# A nanobody against a Haloarculaceae NUDIX protein

A tyrosine projects from a helix of this NUDIX domain-containing protein from Haloarculaceae, offering a binder both an aromatic face and a hydroxyl group. Prolines, alanines and charged residues lie nearby.

Target sequence: MSRIVEKACVYATRARDELLVFERPDADAGVRVPGGTVESDEPHQLAALRELEEECGVAGDRATYLGSIRRHHPRRPEIHHRHFFHAPVEERRDRWDHTVTGGGDDDGMVFRCYWLPVPAAPYALDHGFEALVHRLR

Starting nanobody sequence: EVQLVESGGGLVQPGGSLRLSCTASGMTFSIDFMGWYRQAPGNQRELAATIVLEEGPYYADSVKGRFTISRDKNTVYLQMNSLKPEDTAVYYCHLMPFRKRRPPDEYWGQGTQVTVSS

Folding the sequences together gives this model.
């Protein structure tokens, strides 16, 4: 009965050891990395970079595949097949608010973006977004 | 008010050693992340070494095997051995309570200069 939803997520890093994260306006939503649903006919790598720009306003040129996990949605009959990418980025802002673009469910929300040291990520990320962060080392 | 007091910087020849220390005070929270960043002129600030929670140390690849970080309560030490000219930077003590605060406040020392000159 559960359907597979293809997701692309990105570990965007600067200076090798800092990971881009964000929080939604609802504090209970937790700390996340950029990502979202892969669109029809969209390569997963491009979906990851598109979501990075839409959700955080950060441009990336390249993304390297790290792997995937499957995660049951807690409230819906969906299995999220999350594909994780690593994207080195050149972003000088330390903290900023970004208004989400791209017309999706989150469009117009203000995401609060900031950096975590990569070694902190396993203890700080929520909802399984830490799953493959160890592959950045 | 949170305060970070750093010491131990200076000028050394290549191959030399320095030991940095940083003591944090004034917190009303548990320290989840404490460590050292560094910034050379014209570059982005980068992580050098840290201790996260009660876990073992983490080192950037560029310093691994040469630097040793340790922590005693609210004081963190960075023993820097086999120093190279590329280690020349301002070193900043950094702490962050990322489990209790969202987005977490970040606390930075004033910085201490390390210069490795041949």
């Amino acid at each position: 009965m559960s359907r597979i939803v293809e997701k692309a997520c990105v570990y965007a890093t600067r200076a090798r050891d800092e990971l881009l994260v964000f929080e939604r306006p609802d504090a209970d939503a937790g700390v996340r990395v950029p990502g979202g649903t892969v669109e029809s006919d969209e390569p997963h790598q491009l979906a990851a970079l598109r979501e990075l720009e839409e959700e955080c306003g950060v441009a990336g040129d390249r993304a390297t595949y790290l792997g995937s996990i499957r995660r049951h949605h807690p409230r819906r009959p969906e299995i999220h097949h999350r594909h994780f990418f690593h994207a080195p980025v050149e972003e000088r802002r330390d903290r900023w608010d970004h208004t989400v673009t791209g017309g999706g469910d989150d469009d117009g929300m203000v995401f609060r973006c900031y950096w975590l040291p990569v070694p902190a990520a396993p203890y700080a990320l929520d909802h399984g977004f830490e799953a493959l962060v160890h592959r950045l080392r | 008010e949170v305060q970070l007091v750093e010491s131990g910087g200076g000028l050394v020849q290549p191959g030399g050693s320095l030991r940095l220390s940083c003591t944090a005070s004034g917190m009303t929270f548990s320290i989840d992340f404490m460590g050292w960043y560094r910034q050379a002129p014209g570059n982005q600030r980068e992580l050098a070494a840290t201790i996260v929670l009660e876990e073992g140390p983490y080192y950037a690849d560029s310093v691994k095997g040469r630097f040793t970080i340790s922590r005693d309560k609210n004081t963190v030490y960075l023993q820097m051995n086999s120093l190279k000219p590329e280690d020349t930077a301002v070193y900043y003590c950094h702490l962050m309570p990322f489990r209790k605060r969202r987005p977490p406040d970040e606390y930075w020392g004033q910085g201490t200069q390390v210069t490795v000159s041949s």

Every structure here is a computer model, and every effect on binding is predicted from such models rather than measured. Numbering runs sequentially along each chain, without an antibody scheme.

The tyrosine is target Y123, and the starting nanobody meets it with CDR2 and CDR3. All substitutions are in the nanobody, and each candidate is built on and compared with the incumbent, the best design so far.

## 1. R102K

CDR3's R102 lies against target E23 and V31 and forms a salt bridge with D126. Lysine is expected to make little difference. It loses E23 but keeps the other two, suggesting that either positive side chain serves.

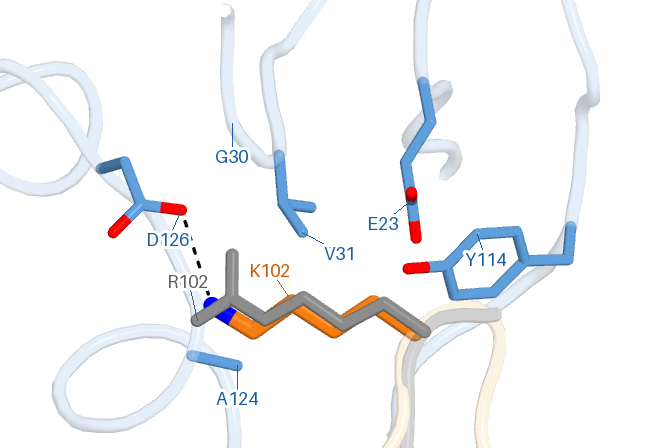
R102K near target E23, V31 and D126, with the old side chain gray, the new one orange and target residues blue. Dashes in these pictures mark polar contacts in a single prediction; a bond that most other predictions lack is treated as absent in the text.

## 2. Y58Q

In CDR2, Y58 hydrogen-bonds to target D17 and packs against D17, P119 and R137. The predicted effect of glutamine is about neutral. It only grazes P119, and two polar links elsewhere disappear, but new ones from binder R45 to target E18 and binder L47 to target D17 may compensate. The incumbent stays.

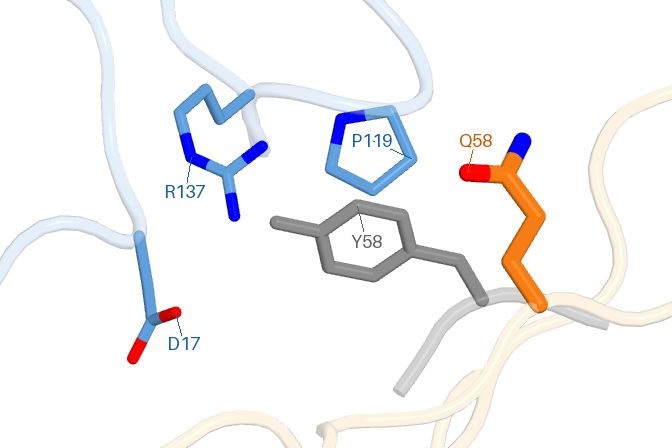
Y58Q with target D17, P119 and R137.

## 3. F33Y, V52I and E55M

CDR1's F33 rests on target P117, while CDR2's V52 touches P119 and Y123, and E55 touches Y123. Together these substitutions are expected to hurt badly. No reliable bound arrangement emerges, so the responsible change cannot be identified.

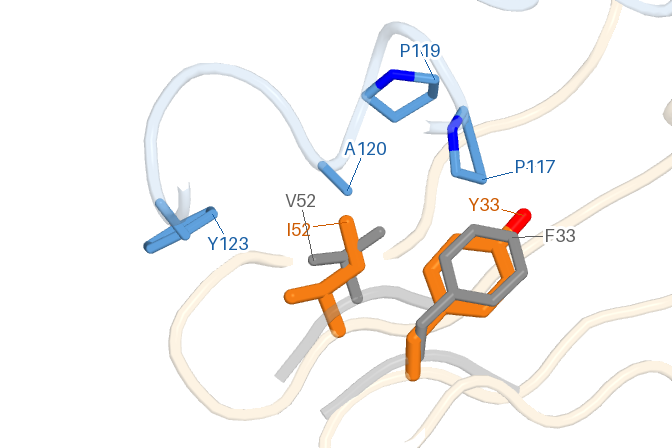
V52I and F33Y near target P117, P119 and Y123.

## 4. R102K and P103E

R102 reaches target E23, V31 and D126, and its neighbour P103 meets R112 and Y114. This pair is expected to hurt severely, and its placement is uncertain. Since R102K alone was neutral, suspicion falls on P103E, which removes a backbone constraint and adds negative charge near target E23.

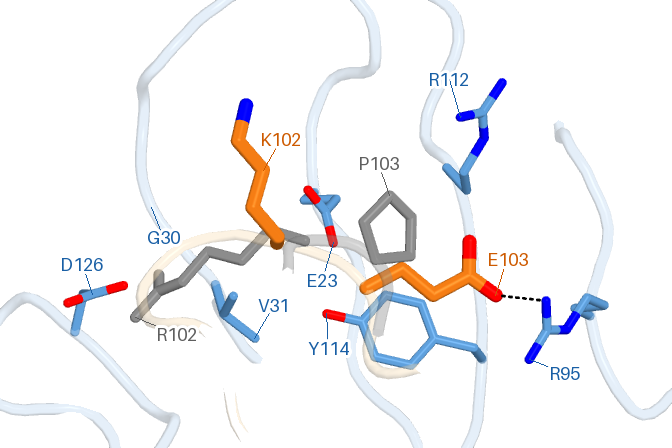
P103E and R102K near target E23, R112, Y114 and D126.

## 5. V52L

V52 contacts target P119 and Y123. Leucine is expected to help, and this candidate becomes the incumbent. L52 touches only Y123, while binder F33 gains target P119 and A120 and binder R45 pairs with target D94. Binder L47 and L53 lose their contacts with P119 and Y123, respectively. The longer side chain may work by reseating its neighbours around the helix.

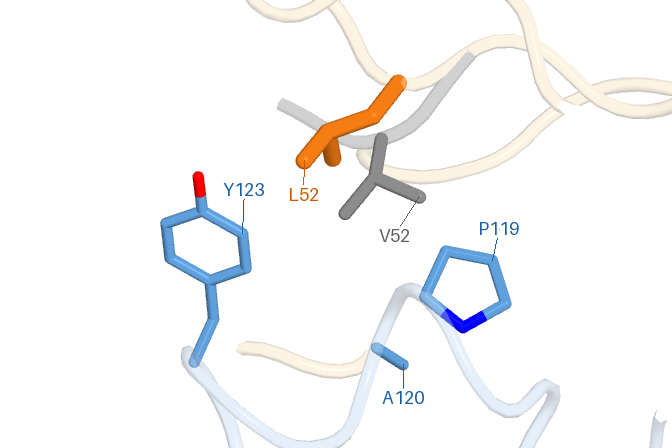
V52L beside target P119, A120 and Y123.

## 6. F33H and R101M

F33 now covers target P119 and A120, whereas CDR3's R101 just brushes V31. The combination is expected to hurt greatly, and the complex cannot be modelled convincingly. A polar histidine may suit that nonpolar patch poorly, though R101M could also contribute.

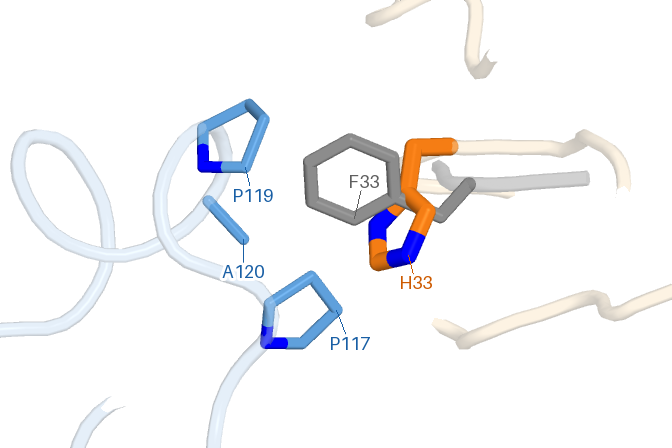
F33H near target P117, P119 and A120.

## 7. L52I, Y59K and E106L

L52 leans on target Y123, CDR2's Y59 has no lasting contact, and CDR3's E106 forms a salt bridge with target R95. These substitutions are expected to hurt substantially. Without a trustworthy model, the changes in branching and charge cannot be weighed separately.

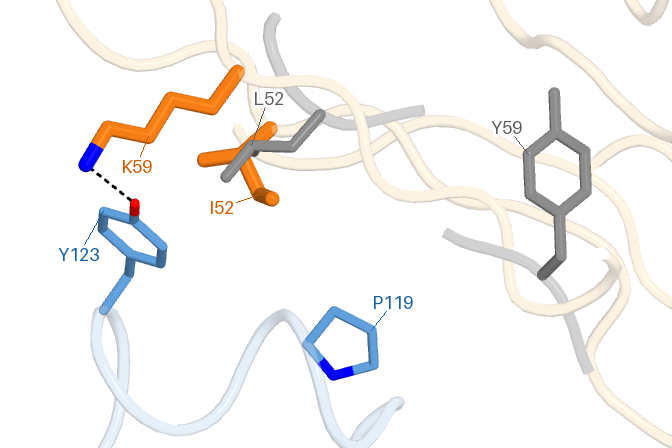
L52I and Y59K with target P119 and Y123.

## 8. I31L, R101N and E106Q

CDR1's I31 makes no consistent contact, R101 skims target V31, and E106 pairs with target R95. The trio is expected to help and is carried forward.

L31 and binder F33 both reach target Y123, while binder E55 leaves it. Q106 trades the salt bridge for a hydrogen bond to the target's W115 backbone, and N101 hardly touches A29. Binder Q44 loses a hydrogen bond to the backbone of target E91. More hydrophobic cover for Y123 is a plausible benefit, but no substitution can take sole credit.

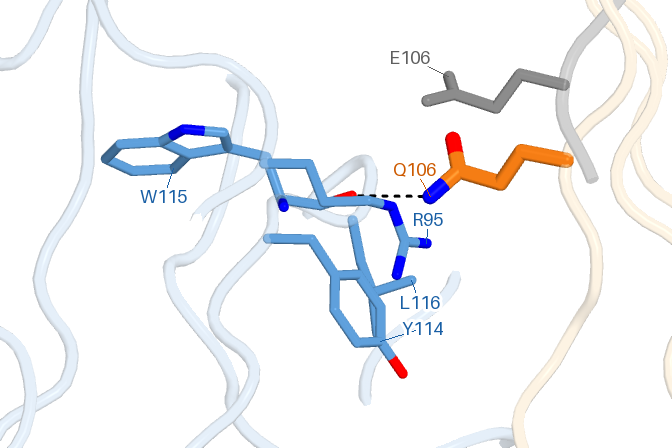
E106Q with target R95, Y114, W115 and L116.

## 9. L31F, F33W and Y58L

L31 touches target Y123, F33 spans P119, A120 and Y123, and Y58 contacts D17 and P119. This set is expected to hurt heavily, leaving no well-defined complex. Two enlarged side chains may crowd the helix, and leucine cannot supply Y58's hydrogen bond.

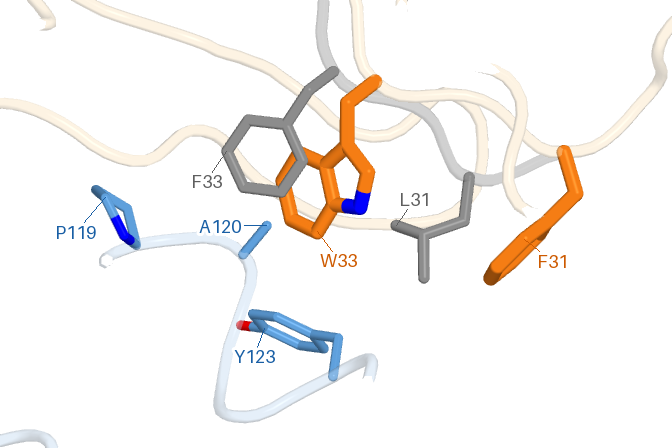
F33W and L31F near target P119, A120 and Y123.

## 10. T50V and P104D

CDR2's T50 grazes target P119, and CDR3's P104 now sits against A124. The pair is expected to hurt considerably. Yet V50 packs against P119, D104 forms a salt bridge with target R95, and two hydrogen bonds return elsewhere. Binder F98 loses target A120, but the contacts hardly explain so large a decline. Removing the proline may unsettle CDR3.

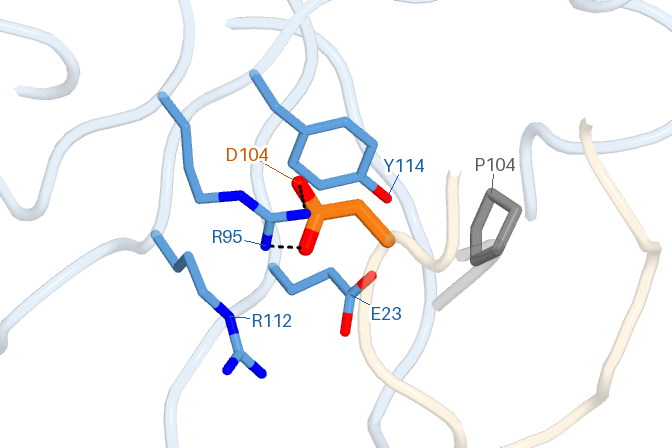
P104D with target E23, R95, R112 and Y114, the old binder overlaid on the new pose.

## 11. M96L and R102K

CDR3's M96 lies on target L116 and P117, while R102 by now only brushes A29. These substitutions are expected to help, giving a new incumbent.

L96 keeps both partners, and K102 just reaches target G30. Binder P104 and Q106 gain contact with target L116, although binder F98 loses A120. R102K was neutral in an earlier background, so leucine is the likelier contributor, perhaps because its compact shape lets the loop close around L116.

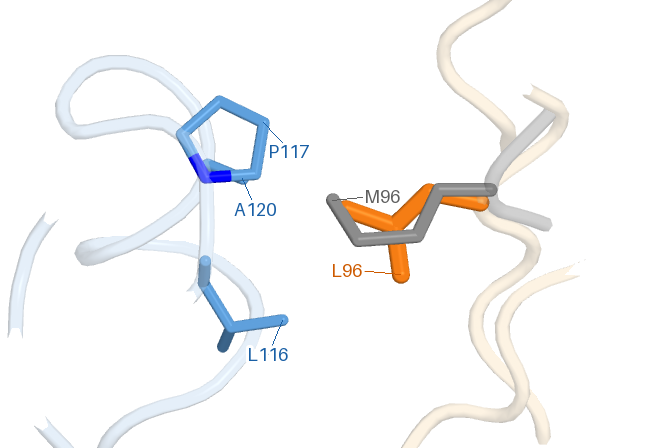
M96L with target L116, P117 and A120.

## 12. L31M

L31 rests against target Y123. Methionine is expected neither to help nor to hurt, so leucine stays. The contact persists, suggesting that either hydrophobic chain can cover the ring.

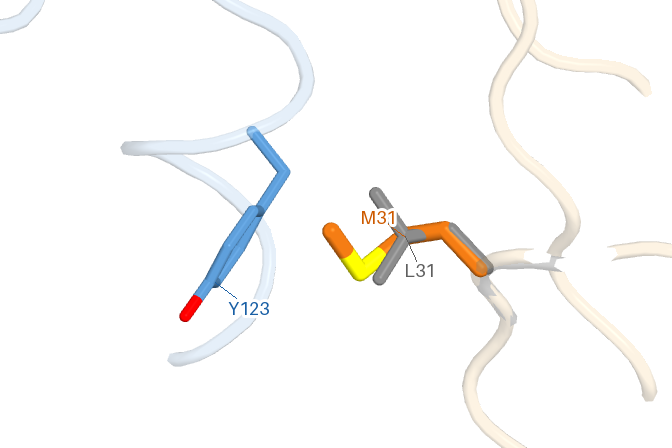
L31M beside target Y123.

## 13. E55D and F98I

E55 no longer holds a target contact, while CDR3's F98 meets target Y123 and A124. Predicted binding is essentially unchanged, as is the incumbent. D55 remains unengaged, I98 keeps only Y123, and binder L31 loses that tyrosine. An aromatic ring seems dispensable at position 98.

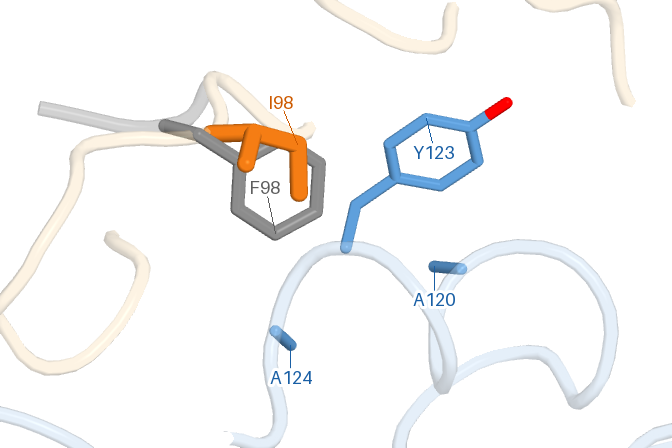
F98I near target A120, Y123 and A124.

## 14. L31M and Y59P

L31 contacts target Y123, and Y59 has no steady partner. Together the substitutions are expected to hurt sharply. M31 retains Y123, but binder Y58 loses its hydrogen bond and packing with target D17, and binder Q106 leaves target L116. Because L31M alone was neutral, the proline is the probable cause, perhaps by distorting the backbone beside Y58.

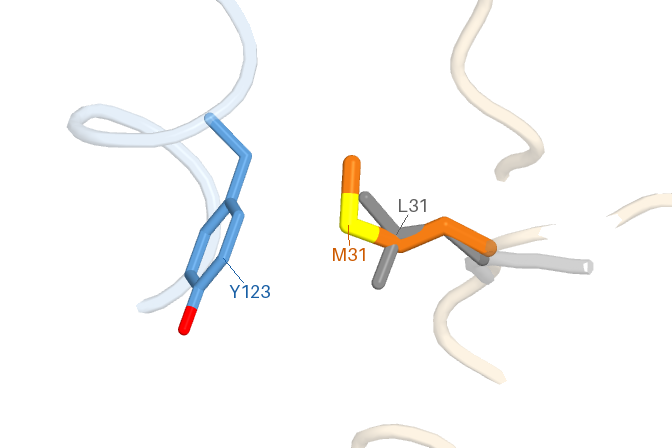
L31M with target Y123.

## 15. F33L and F98Y

Both phenylalanines touch target Y123, with F33 also on P119 and A120, and F98 on A124. Replacing them is expected to hurt a great deal, and the binding mode becomes uncertain. A lost ring at 33 or an awkward hydroxyl at 98 could be responsible.

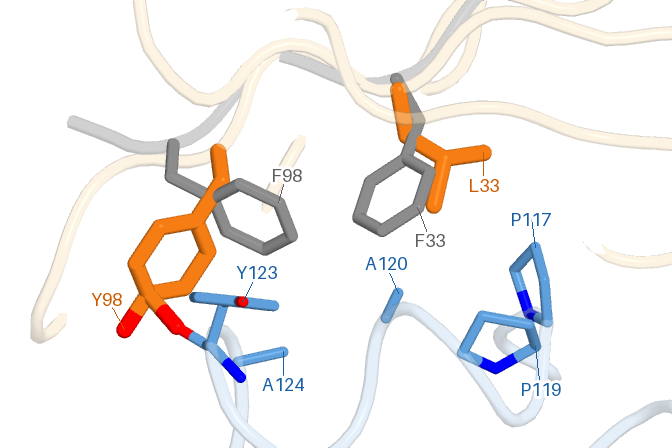
F33L and F98Y near target P119, A120, Y123 and A124.

## 16. F33S, K102R and P104S

F33 covers target P119, A120 and Y123, K102 skims G30, and P104 meets L116. This candidate is expected to hurt profoundly and yields no dependable complex. Arginine was tolerated at 102 earlier, which points toward the serines and their smaller nonpolar surface.

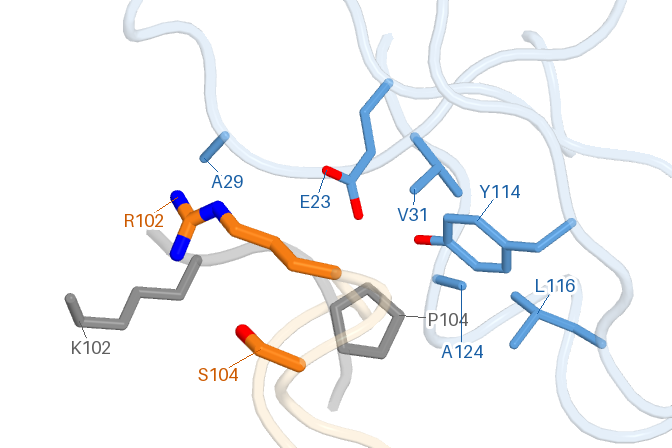
P104S and K102R near target A29, V31, Y114 and L116, the variant overlaid on the earlier design's pose.

## The resulting design

Candidate 11 is the best overall, combining I31L, V52L, M96L, R101N, R102K and E106Q. Its interface is modelled with confidence, and it is predicted to bind far better than the starting nanobody.

Final sequence: EVQLVESGGGLVQPGGSLRLSCTASGMTFSLDFMGWYRQAPGNQRELAATILLEEGPYYADSVKGRFTISRDKNTVYLQMNSLKPEDTAVYYCHLLPFRKNKPPDQYWGQGTQVTVSS

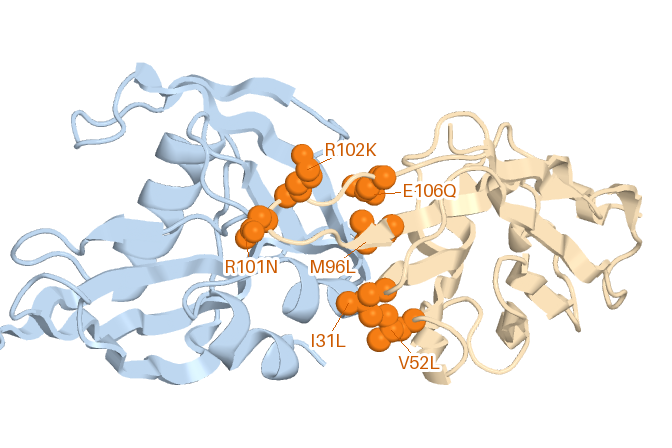
The final complex, with the target pale blue, the binder pale orange and side chains that differ from the start as orange spheres.

## What the target wants

The predictions favor hydrophobic cover over the target's P119, A120, Y123 and A124, supplied by binder positions 31, 33, 52 and 98. Leucine or methionine suits 31, leucine is preferred to valine at 52, and phenylalanine or isoleucine serves at 98. Phenylalanine is the safest choice at 33: every candidate replacing it fares much worse, although each also carries other substitutions.

Beside the helix, target L116 and P117 favor close packing from binder L96, supported by H94, P104 and Q106, whose amide also bonds to the target's W115 backbone. Polar contacts complete the modelled interface. Binder Y37 and R45 engage target E18, R45 also reaches D94, and binder D61 pairs with target R16. Binder Y58 bonds to target D17, though glutamine was tolerated there early on.

The predictions argue against proline at binder position 59 and, less firmly, against removing the prolines at 103 and 104. They also caution against judging a design by an added salt bridge, since one can appear while the overall fit deteriorates.